Biochemist: The target is a bacterial deoxyuridine 5'-triphosphate nucleotidohydrolase, with this sequence: MKTMKRKKIELLRKSHRQPTIDFIRIREGAQIPARATRDAAGYDLSSAESCTVPSGGRVLVHTGVSVRIPRHYHIEIRPRSGLALRHGITVLNTPGTVDADYRGELMVILFNTGEEAFAIEPGDRIAQAVVVRHADVVWREIDDFDDFGTTDRGNRGFGSTGI

The starting minibinder is: GKKMSFNDFLEETEEEMKKLVGNPEAVSAFYDSVDYEEVLDEKVLFNFFIKIYGSEEKADKKLDKQIDRILKAYEKFLKANQ

Modelled complex:
Amino acid sequence: MKTMKRKKIELLRKSHRQPTIDFIRIREGAQIPARATRDAAGYDLSSAESCTVPSGGRVLVHTGVSVRIPRHYHIEIRPRSGLALRHGITVLNTPGTVDADYRGELMVILFNTGEEAFAIEPGDRIAQAVVVRHADVVWREIDDFDDFGTTDRGNRGFGSTGI
Amino acid sequence: GKKMSFNDFLEETEEEMKKLVGNPEAVSAFYDSVDYEEVLDEKVLFNFFIKIYGSEEKADKKLDKQIDRILKAYEKFLKANQ
């Protein structure tokens, strides 16, 4: 009996190694975040609204989706490469960090570096969400530089030639 | 409500462990210290119970009870998502 139950819990654990993001649609026209391909790192975020991003301007875009992210994970809201290349559209605060305790709507701050205004319609894929596991850390102050040690990089942050 | 997410299932296992141990703060700290699926790992659970009770015999008994509670909660999860 002990061995059977312990095998059952291991099978349960194995079948749920992928974390679950719970979501709820809170606006008419909200779309489920979706991958373009099976191996894509990001899930497309779609606009729930019509709007225009002026040349050189920024607009807050509502996705109509709220999420519940599991502990130790966060979402990074990142630009779509095609929009960036062809239209100069980026996410102003990329990566926009969505913490695990956030319960509000996913919103995207689009920034238009291009020379033309960019029109958005409901359902347009305006950004991507990347789900990332992060470390919890303890910050420890060191008061003696000799305790730092050294590396080949040392204290060079931007390299010896590019700054 | 009517559907139960896997996250809801994990929260239920935490509440059950709080009842089993009688120390909500210690259980909350444990759940905060591990990856989400590690609260279902036999070795991880056993090590926590060793830390709390200081006895392999007591820890093994608590492990068996928590495994029973996890499996019962999982059946509820599966039924809610039929």

Structural biologist: Every structure and binding outcome we discuss is a computational prediction rather than a measurement.

Biochemist: The binder's Asp64, in helix 4, rests against target Lys2 and forms salt bridges with it and Arg6. Does changing aspartate 64 to asparagine weaken or strengthen the association?

Structural biologist: Neither appreciably, as predicted, so the starting design remains the current lead. Asn64 hydrogen-bonds to target Arg6, which may compensate for the lost salt bridges.

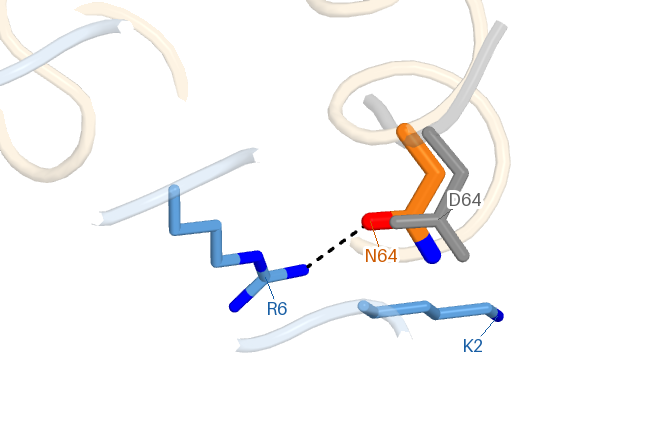
Aspartate 64 to asparagine beside target Lys2 and Arg6, with the old side chain gray, the new one orange and target residues blue. Dashes in these pictures mark polar contacts in a single prediction; some don't hold up in repeat predictions, and the text doesn't count them.

Biochemist: Binder Ser28, in helix 2, only grazes target Arg71. Does serine 28 to aspartate improve binding?

Structural biologist: Yes, predicted binding improves, and this becomes the current lead. Asp28 has no lasting target contact, but its charge may suit this basic surface. Binder Tyr31 gains a backbone hydrogen bond to target His72. Binder Tyr36 shifts its hydrogen bonding from the backbone of target residues 16–18 to that of Thr20, and also meets Pro70.

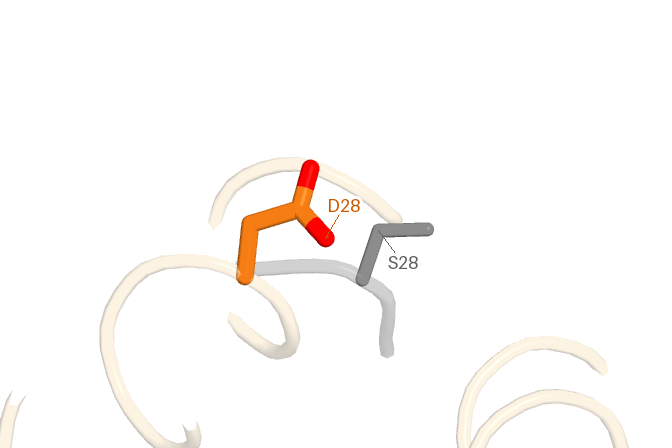
Serine 28 to aspartate, with no target residue near enough to draw.

Biochemist: Besides that Tyr31 bond, the binder's loop residue Glu37 lies against target Arg13 and Arg17. Does a variant with tyrosine 31 to alanine and glutamate 37 to serine retain less affinity?

Structural biologist: Yes, far less is predicted, and no reliable binding arrangement emerges. Removing an acid beside two arginines could be costly, though the substitutions cannot be judged separately.

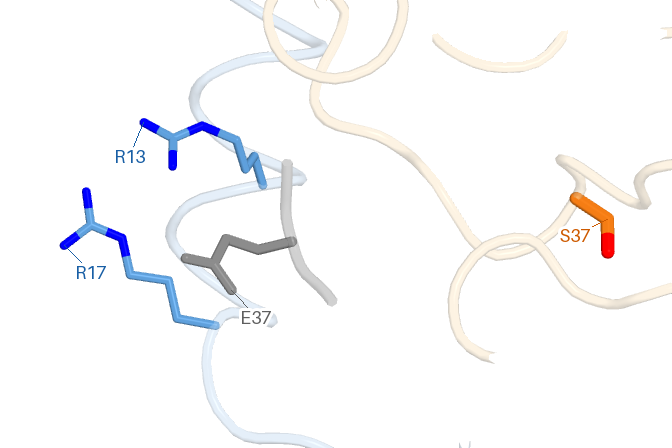
Glutamate 37 to serine, overlaid on the earlier pose beside target Arg13 and Arg17.

Biochemist: In the binder's loops, Ser5 hydrogen-bonds to target Asp22 and Arg68, while Leu40 touches target Arg13. Is the effect of serine 5 to aspartate with leucine 40 to serine positive, negative or null?

Structural biologist: Strongly negative for computed affinity, with the binder's placement uncertain. Target Asp22 may repel the new aspartate, and serine offers little of leucine's nonpolar surface.

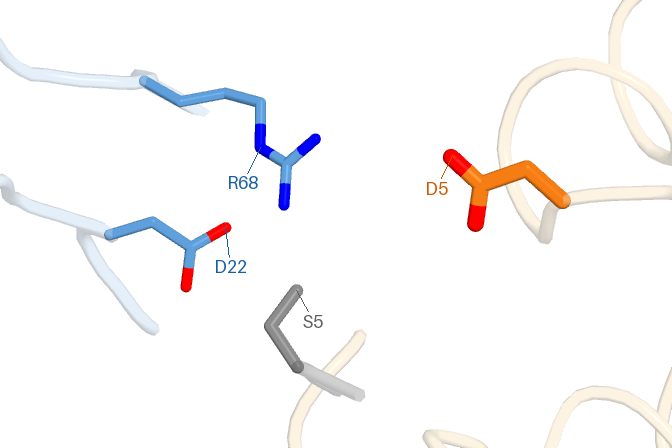
Serine 5 to aspartate, overlaid on the earlier pose beside target Asp22 and Arg68.

Biochemist: Binder Phe6, in helix 1, contacts target His16, and binder Glu42, in helix 3, contacts target Arg6. Which way, if any, does phenylalanine 6 to asparagine with glutamate 42 to leucine move binding?

Structural biologist: Downward, in the prediction. Asn6 hydrogen-bonds to target His16 and the Gln18 backbone, and Leu42 meets target Arg6 and Ile9. However, binder Ser5 and Asn7 lose their hydrogen bonds to target Asp22, and Ser5 also releases target Arg68. Those losses may outweigh the gains.

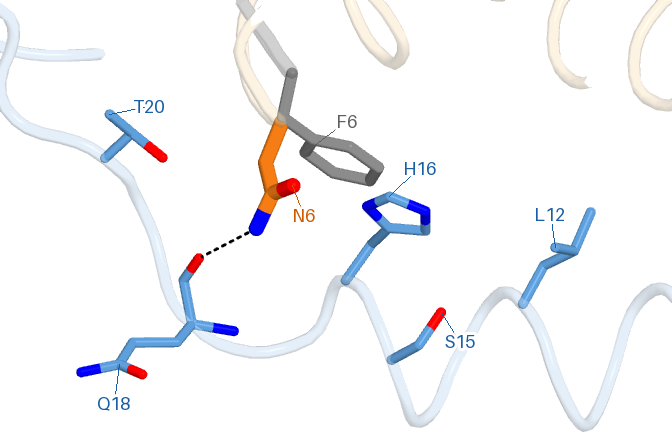
Phenylalanine 6 to asparagine among target Leu12, Ser15, His16, Gln18 and Thr20.

Biochemist: The binder's loop sets Tyr36 against target Pro19, Pro70 and Tyr73, and Asp41 against target Arg13. Does tyrosine 36 to asparagine with aspartate 41 to tryptophan weaken or strengthen the association?

Structural biologist: It greatly weakens the modelled association, leaving no dependable pose. Asparagine probably cannot fill the ring's place, and tryptophan removes a negative charge near arginine; either could matter.

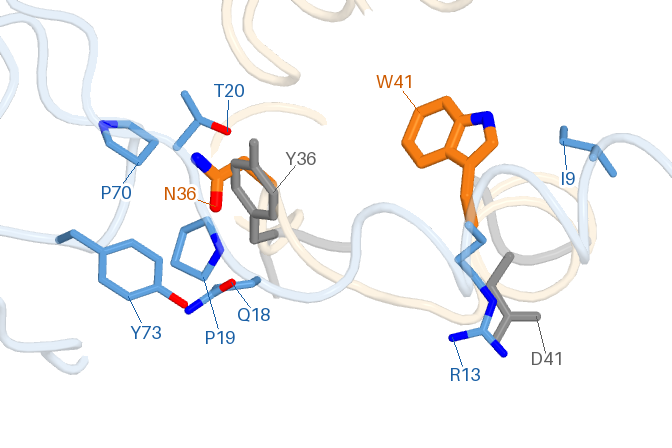
Tyrosine 36 to asparagine and aspartate 41 to tryptophan, overlaid on the earlier pose near target Arg13, Pro19, Pro70 and Tyr73.

Biochemist: Binder Phe6 and Tyr74 both touch target His16, and Tyr74, in helix 4, also reaches target Leu12. Does phenylalanine 6 to threonine with tyrosine 74 to valine improve on the current lead?

Structural biologist: No, predicted binding declines sharply, and the new contacts are uncertain. Two small, branched side chains probably cannot cover the patch the rings share.

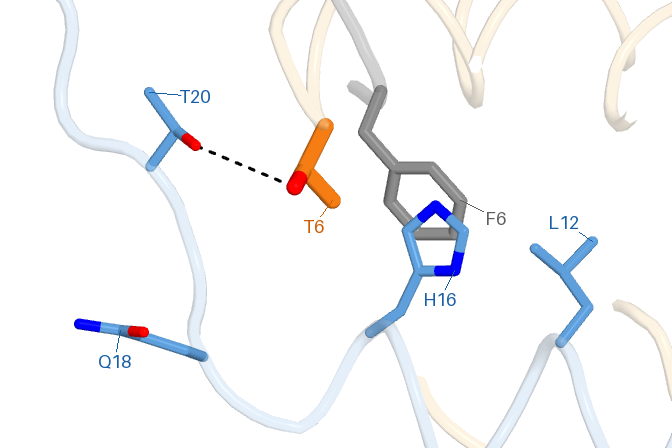
Phenylalanine 6 to threonine near target Leu12, His16, Gln18 and Thr20.

Biochemist: In binder helix 4, Asp60 forms salt bridges with target Lys2 and Arg6, and Ile67 nestles among target Lys5, Arg6 and Ile9. Does aspartate 60 to glutamate with isoleucine 67 to tryptophan leave less affinity?

Structural biologist: Yes, much less is expected, and the binder has no convincing placement. Glutamate preserves the charge, so I suspect tryptophan's bulk, though this pair cannot establish that.

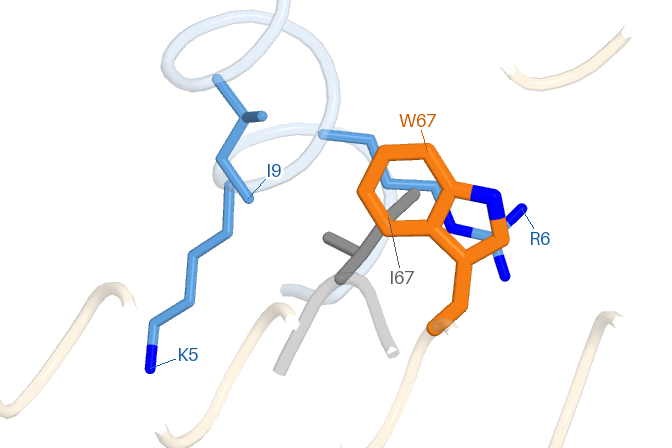
Isoleucine 67 to tryptophan beside target Lys5, Arg6 and Ile9.

Biochemist: Binder Tyr36 sits on the target's two prolines, and binder Tyr74 on target Leu12 and His16. What effect, if any, does tyrosine 36 to asparagine with tyrosine 74 to glutamine have on affinity?

Structural biologist: A large negative one is predicted, without a trustworthy pose. Amides can hydrogen-bond, but presumably replace the broad packing surfaces of two rings poorly.

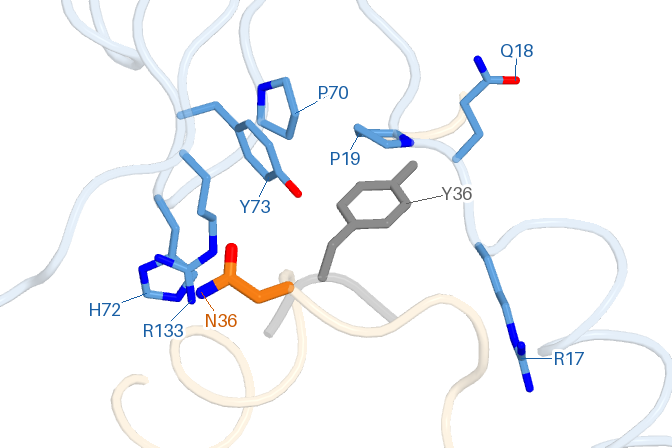
Tyrosine 36 to asparagine, overlaid on the earlier pose near target Gln18, Pro19, Pro70 and Tyr73.

Biochemist: Binder Ser5 bonds to target Asp22 and Arg68, while binder Ile67 contacts the target helix around Ile9. Where does serine 5 to lysine with isoleucine 67 to valine move binding?

Structural biologist: Far downward, as computed, with the arrangement unresolved. Lysine may be too long for serine's hydrogen bonds and be repelled by target Arg68, while valine may leave a packing gap.

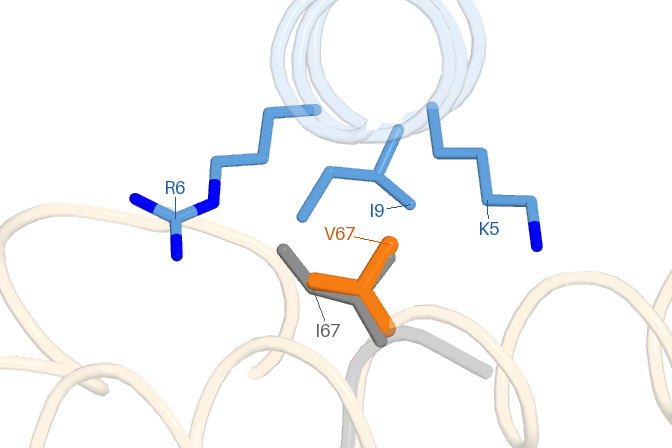
Isoleucine 67 to valine beside target Lys5, Arg6 and Ile9.

Biochemist: Binder Tyr31 has its backbone bond to target His72, and binder Tyr74 leans on target Leu12 and His16. Does tyrosine 31 to phenylalanine with tyrosine 74 to phenylalanine weaken or strengthen the association?

Structural biologist: It weakens the predicted association severely, and no pose is credible. The contacts do not explain this, since neither hydroxyl has an evident target partner in the current lead.

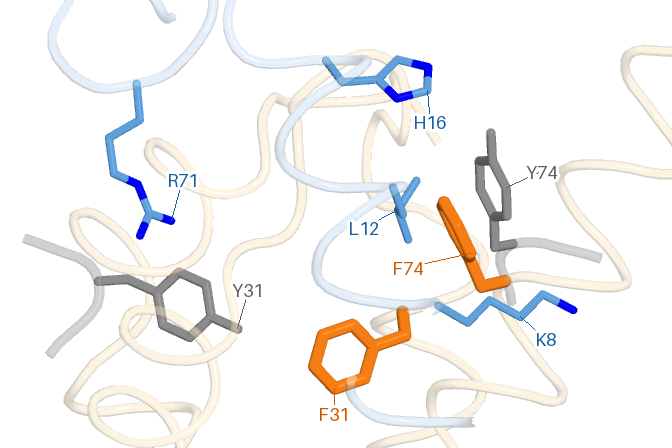
Tyrosines 74 and 31 to phenylalanine, overlaid on the earlier pose near target Lys8, Leu12, His16 and Arg71.

Biochemist: Binder Phe6 touches target His16, and binder Glu37 touches target Arg13 and Arg17. Does phenylalanine 6 to tryptophan with glutamate 37 to aspartate improve binding?

Structural biologist: Yes, modelled binding improves, and both substitutions join the current lead. Trp6 keeps the His16 contact and Asp37 forms a salt bridge with target Arg17, although binder Tyr74 leaves His16. Keeping a ring and an acid while adjusting their sizes may improve the fit, but neither can be credited alone.

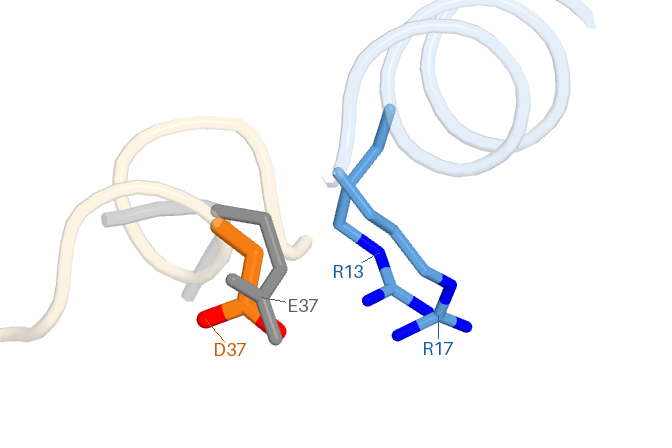
Glutamate 37 to aspartate beside target Arg13 and Arg17.

Biochemist: Binder Tyr31, in helix 2, now only brushes target Arg71 and His72. Does the tyrosine 31 to arginine variant retain less affinity?

Structural biologist: Yes, it is predicted to retain less. Arg31 makes a backbone hydrogen bond to target His72 but lies against target Arg71. Repulsion between the positive charges probably outweighs the added contacts.

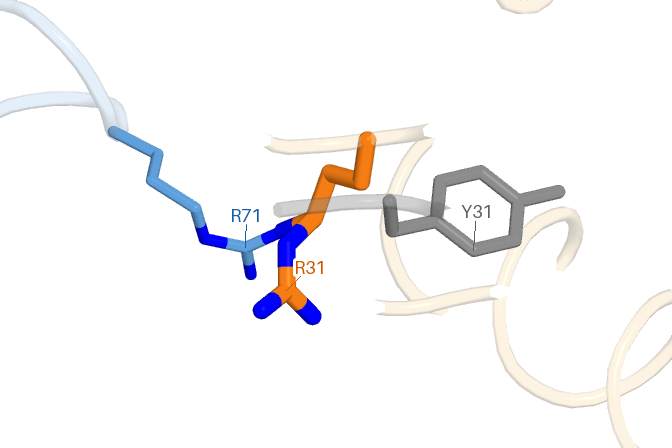
Tyrosine 31 to arginine beside target Arg71.

Biochemist: Binder Glu14, in helix 1, forms a salt bridge with target Arg71, and binder Tyr74 still touches target Leu12. Is glutamate 14 to leucine with tyrosine 74 to methionine positive, negative or null for affinity?

Structural biologist: Very negative, by prediction. Met74 reaches target Lys8, Ile9 and Leu12, but Leu14 makes no stable contact, and binder Asp37 loses its bridge to target Arg17. The added packing may not repay the lost charge pairs, or the ring itself may matter.

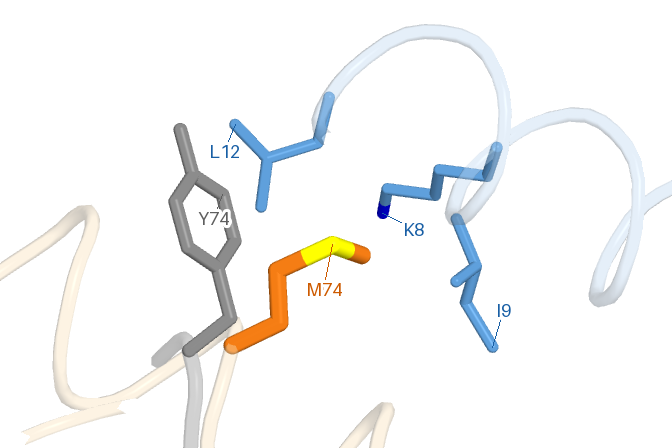
Tyrosine 74 to methionine beside target Lys8, Ile9 and Leu12.

Biochemist: In the binder's loops, Met4 has no persistent target contact, and Asp35 pairs with target Arg133. In what direction, if any, does methionine 4 to glutamine with aspartate 35 to glutamate move binding?

Structural biologist: Upward in the model, making this the current lead. Gln4 stays free of the target, Glu35 keeps the salt bridge, and target Arg13 gains packing from binder Asp37 and a bridge from binder Asp41. The longer acid may let the loop settle better, though Gln4 could contribute.

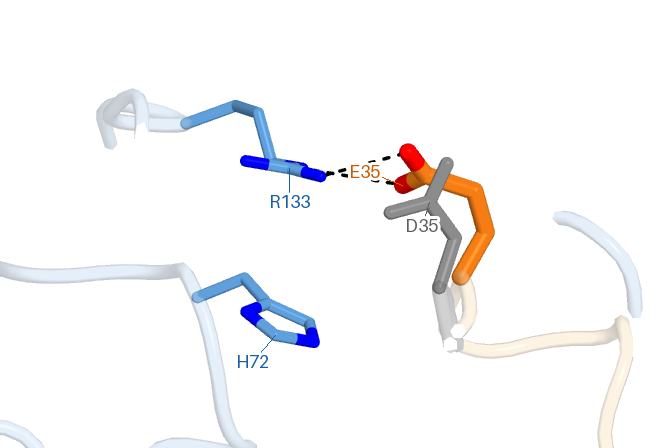
Aspartate 35 to glutamate beside target His72 and Arg133.

Biochemist: Binder Trp6 rests on target His16, and binder Leu63, in helix 4, on target Arg6. Does tryptophan 6 to leucine with leucine 63 to lysine weaken or strengthen the association?

Structural biologist: It weakens the computed association greatly, with no reliable placement. Losing the ring and putting a positive charge beside target Arg6 are both plausible causes.

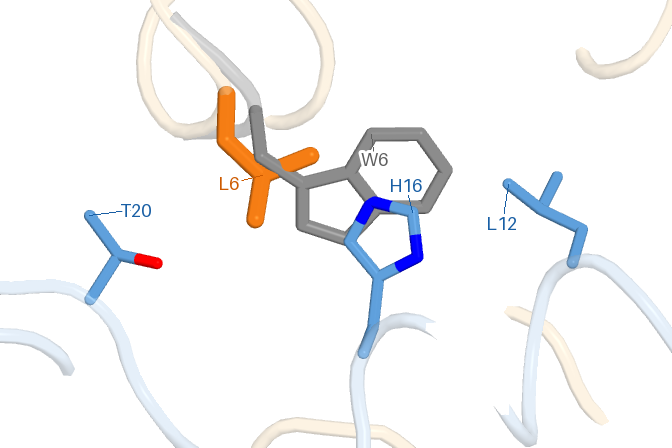
Tryptophan 6 to leucine near target Leu12, His16 and Thr20.

Biochemist: Binder Tyr36 contacts target Gln18, Pro19, Pro70 and the Thr20 backbone, and binder Ile67 contacts target Lys5, Arg6 and Ile9. Does tyrosine 36 to histidine with isoleucine 67 to tyrosine improve binding?

Structural biologist: No, predicted binding falls steeply. Tyr67 keeps isoleucine's partners, but His36 retains only Pro19, and binder Asp8 comes close to the like-charged target Asp22. The smaller ring probably anchors the loop poorly, and Tyr67's bulk may also shift the fit.

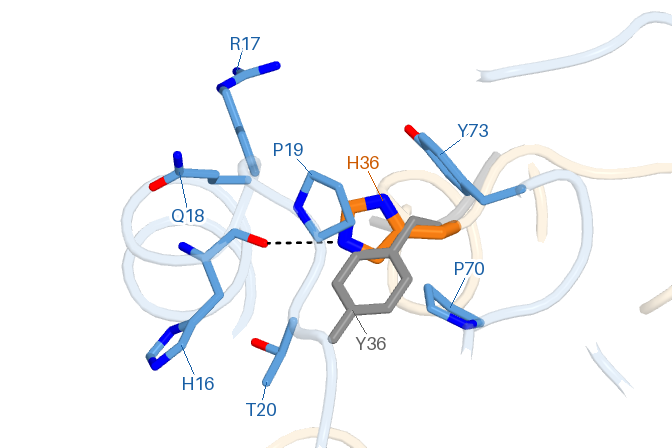
Tyrosine 36 to histidine near target Gln18, Pro19, Thr20 and Pro70.

Biochemist: Which design is best overall?

Structural biologist: The one combining serine 28 to aspartate, phenylalanine 6 to tryptophan, glutamate 37 to aspartate, methionine 4 to glutamine and aspartate 35 to glutamate. Its predicted binding is far better than the starting design's, and its interface is modelled with confidence. Its sequence is: GKKQSWNDFLEETEEEMKKLVGNPEAVDAFYDSVEYDEVLDEKVLFNFFIKIYGSEEKADKKLDKQIDRILKAYEKFLKANQ

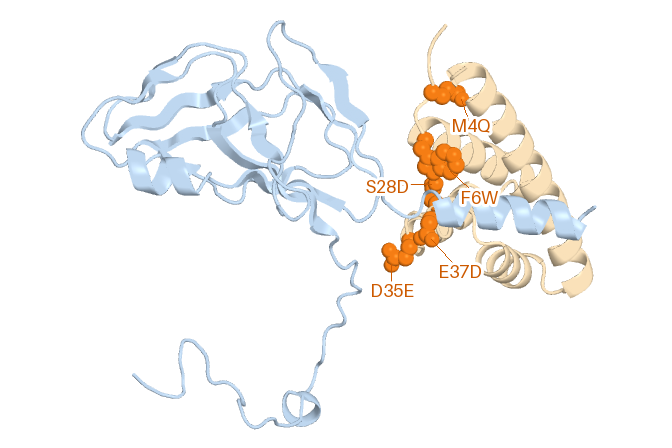
The final complex, with the target pale blue, the binder pale orange and side chains that differ from the start as orange spheres.

Biochemist: What does this target want from a binder?

Structural biologist: The predictions favor acids facing its basic residues: binder Glu14 and Asp32 at target Arg71, Glu35 at target Arg133, Asp37 and Asp41 at target Arg13, Asp60 at target Arg6, and Asp68 at target Lys5. Binder position 64 also tolerates neutral asparagine.

For packing, they favor binder Tyr36 on the target's prolines, an aromatic residue at binder position 6 against target His16, and binder Leu40, Leu63, Ile67, Ile70, Leu71 and Tyr74 along the target helix. The binder's small, polar Ser5 and Asn7 supply hydrogen bonds around target Asp22.

They disfavor positive charges near the target's arginines and, in the binder, a charge at position 5, resizing Ile67, or replacing Tyr31, Tyr36 or Tyr74. Most of these warnings come from paired substitutions, so each position's share remains an inference.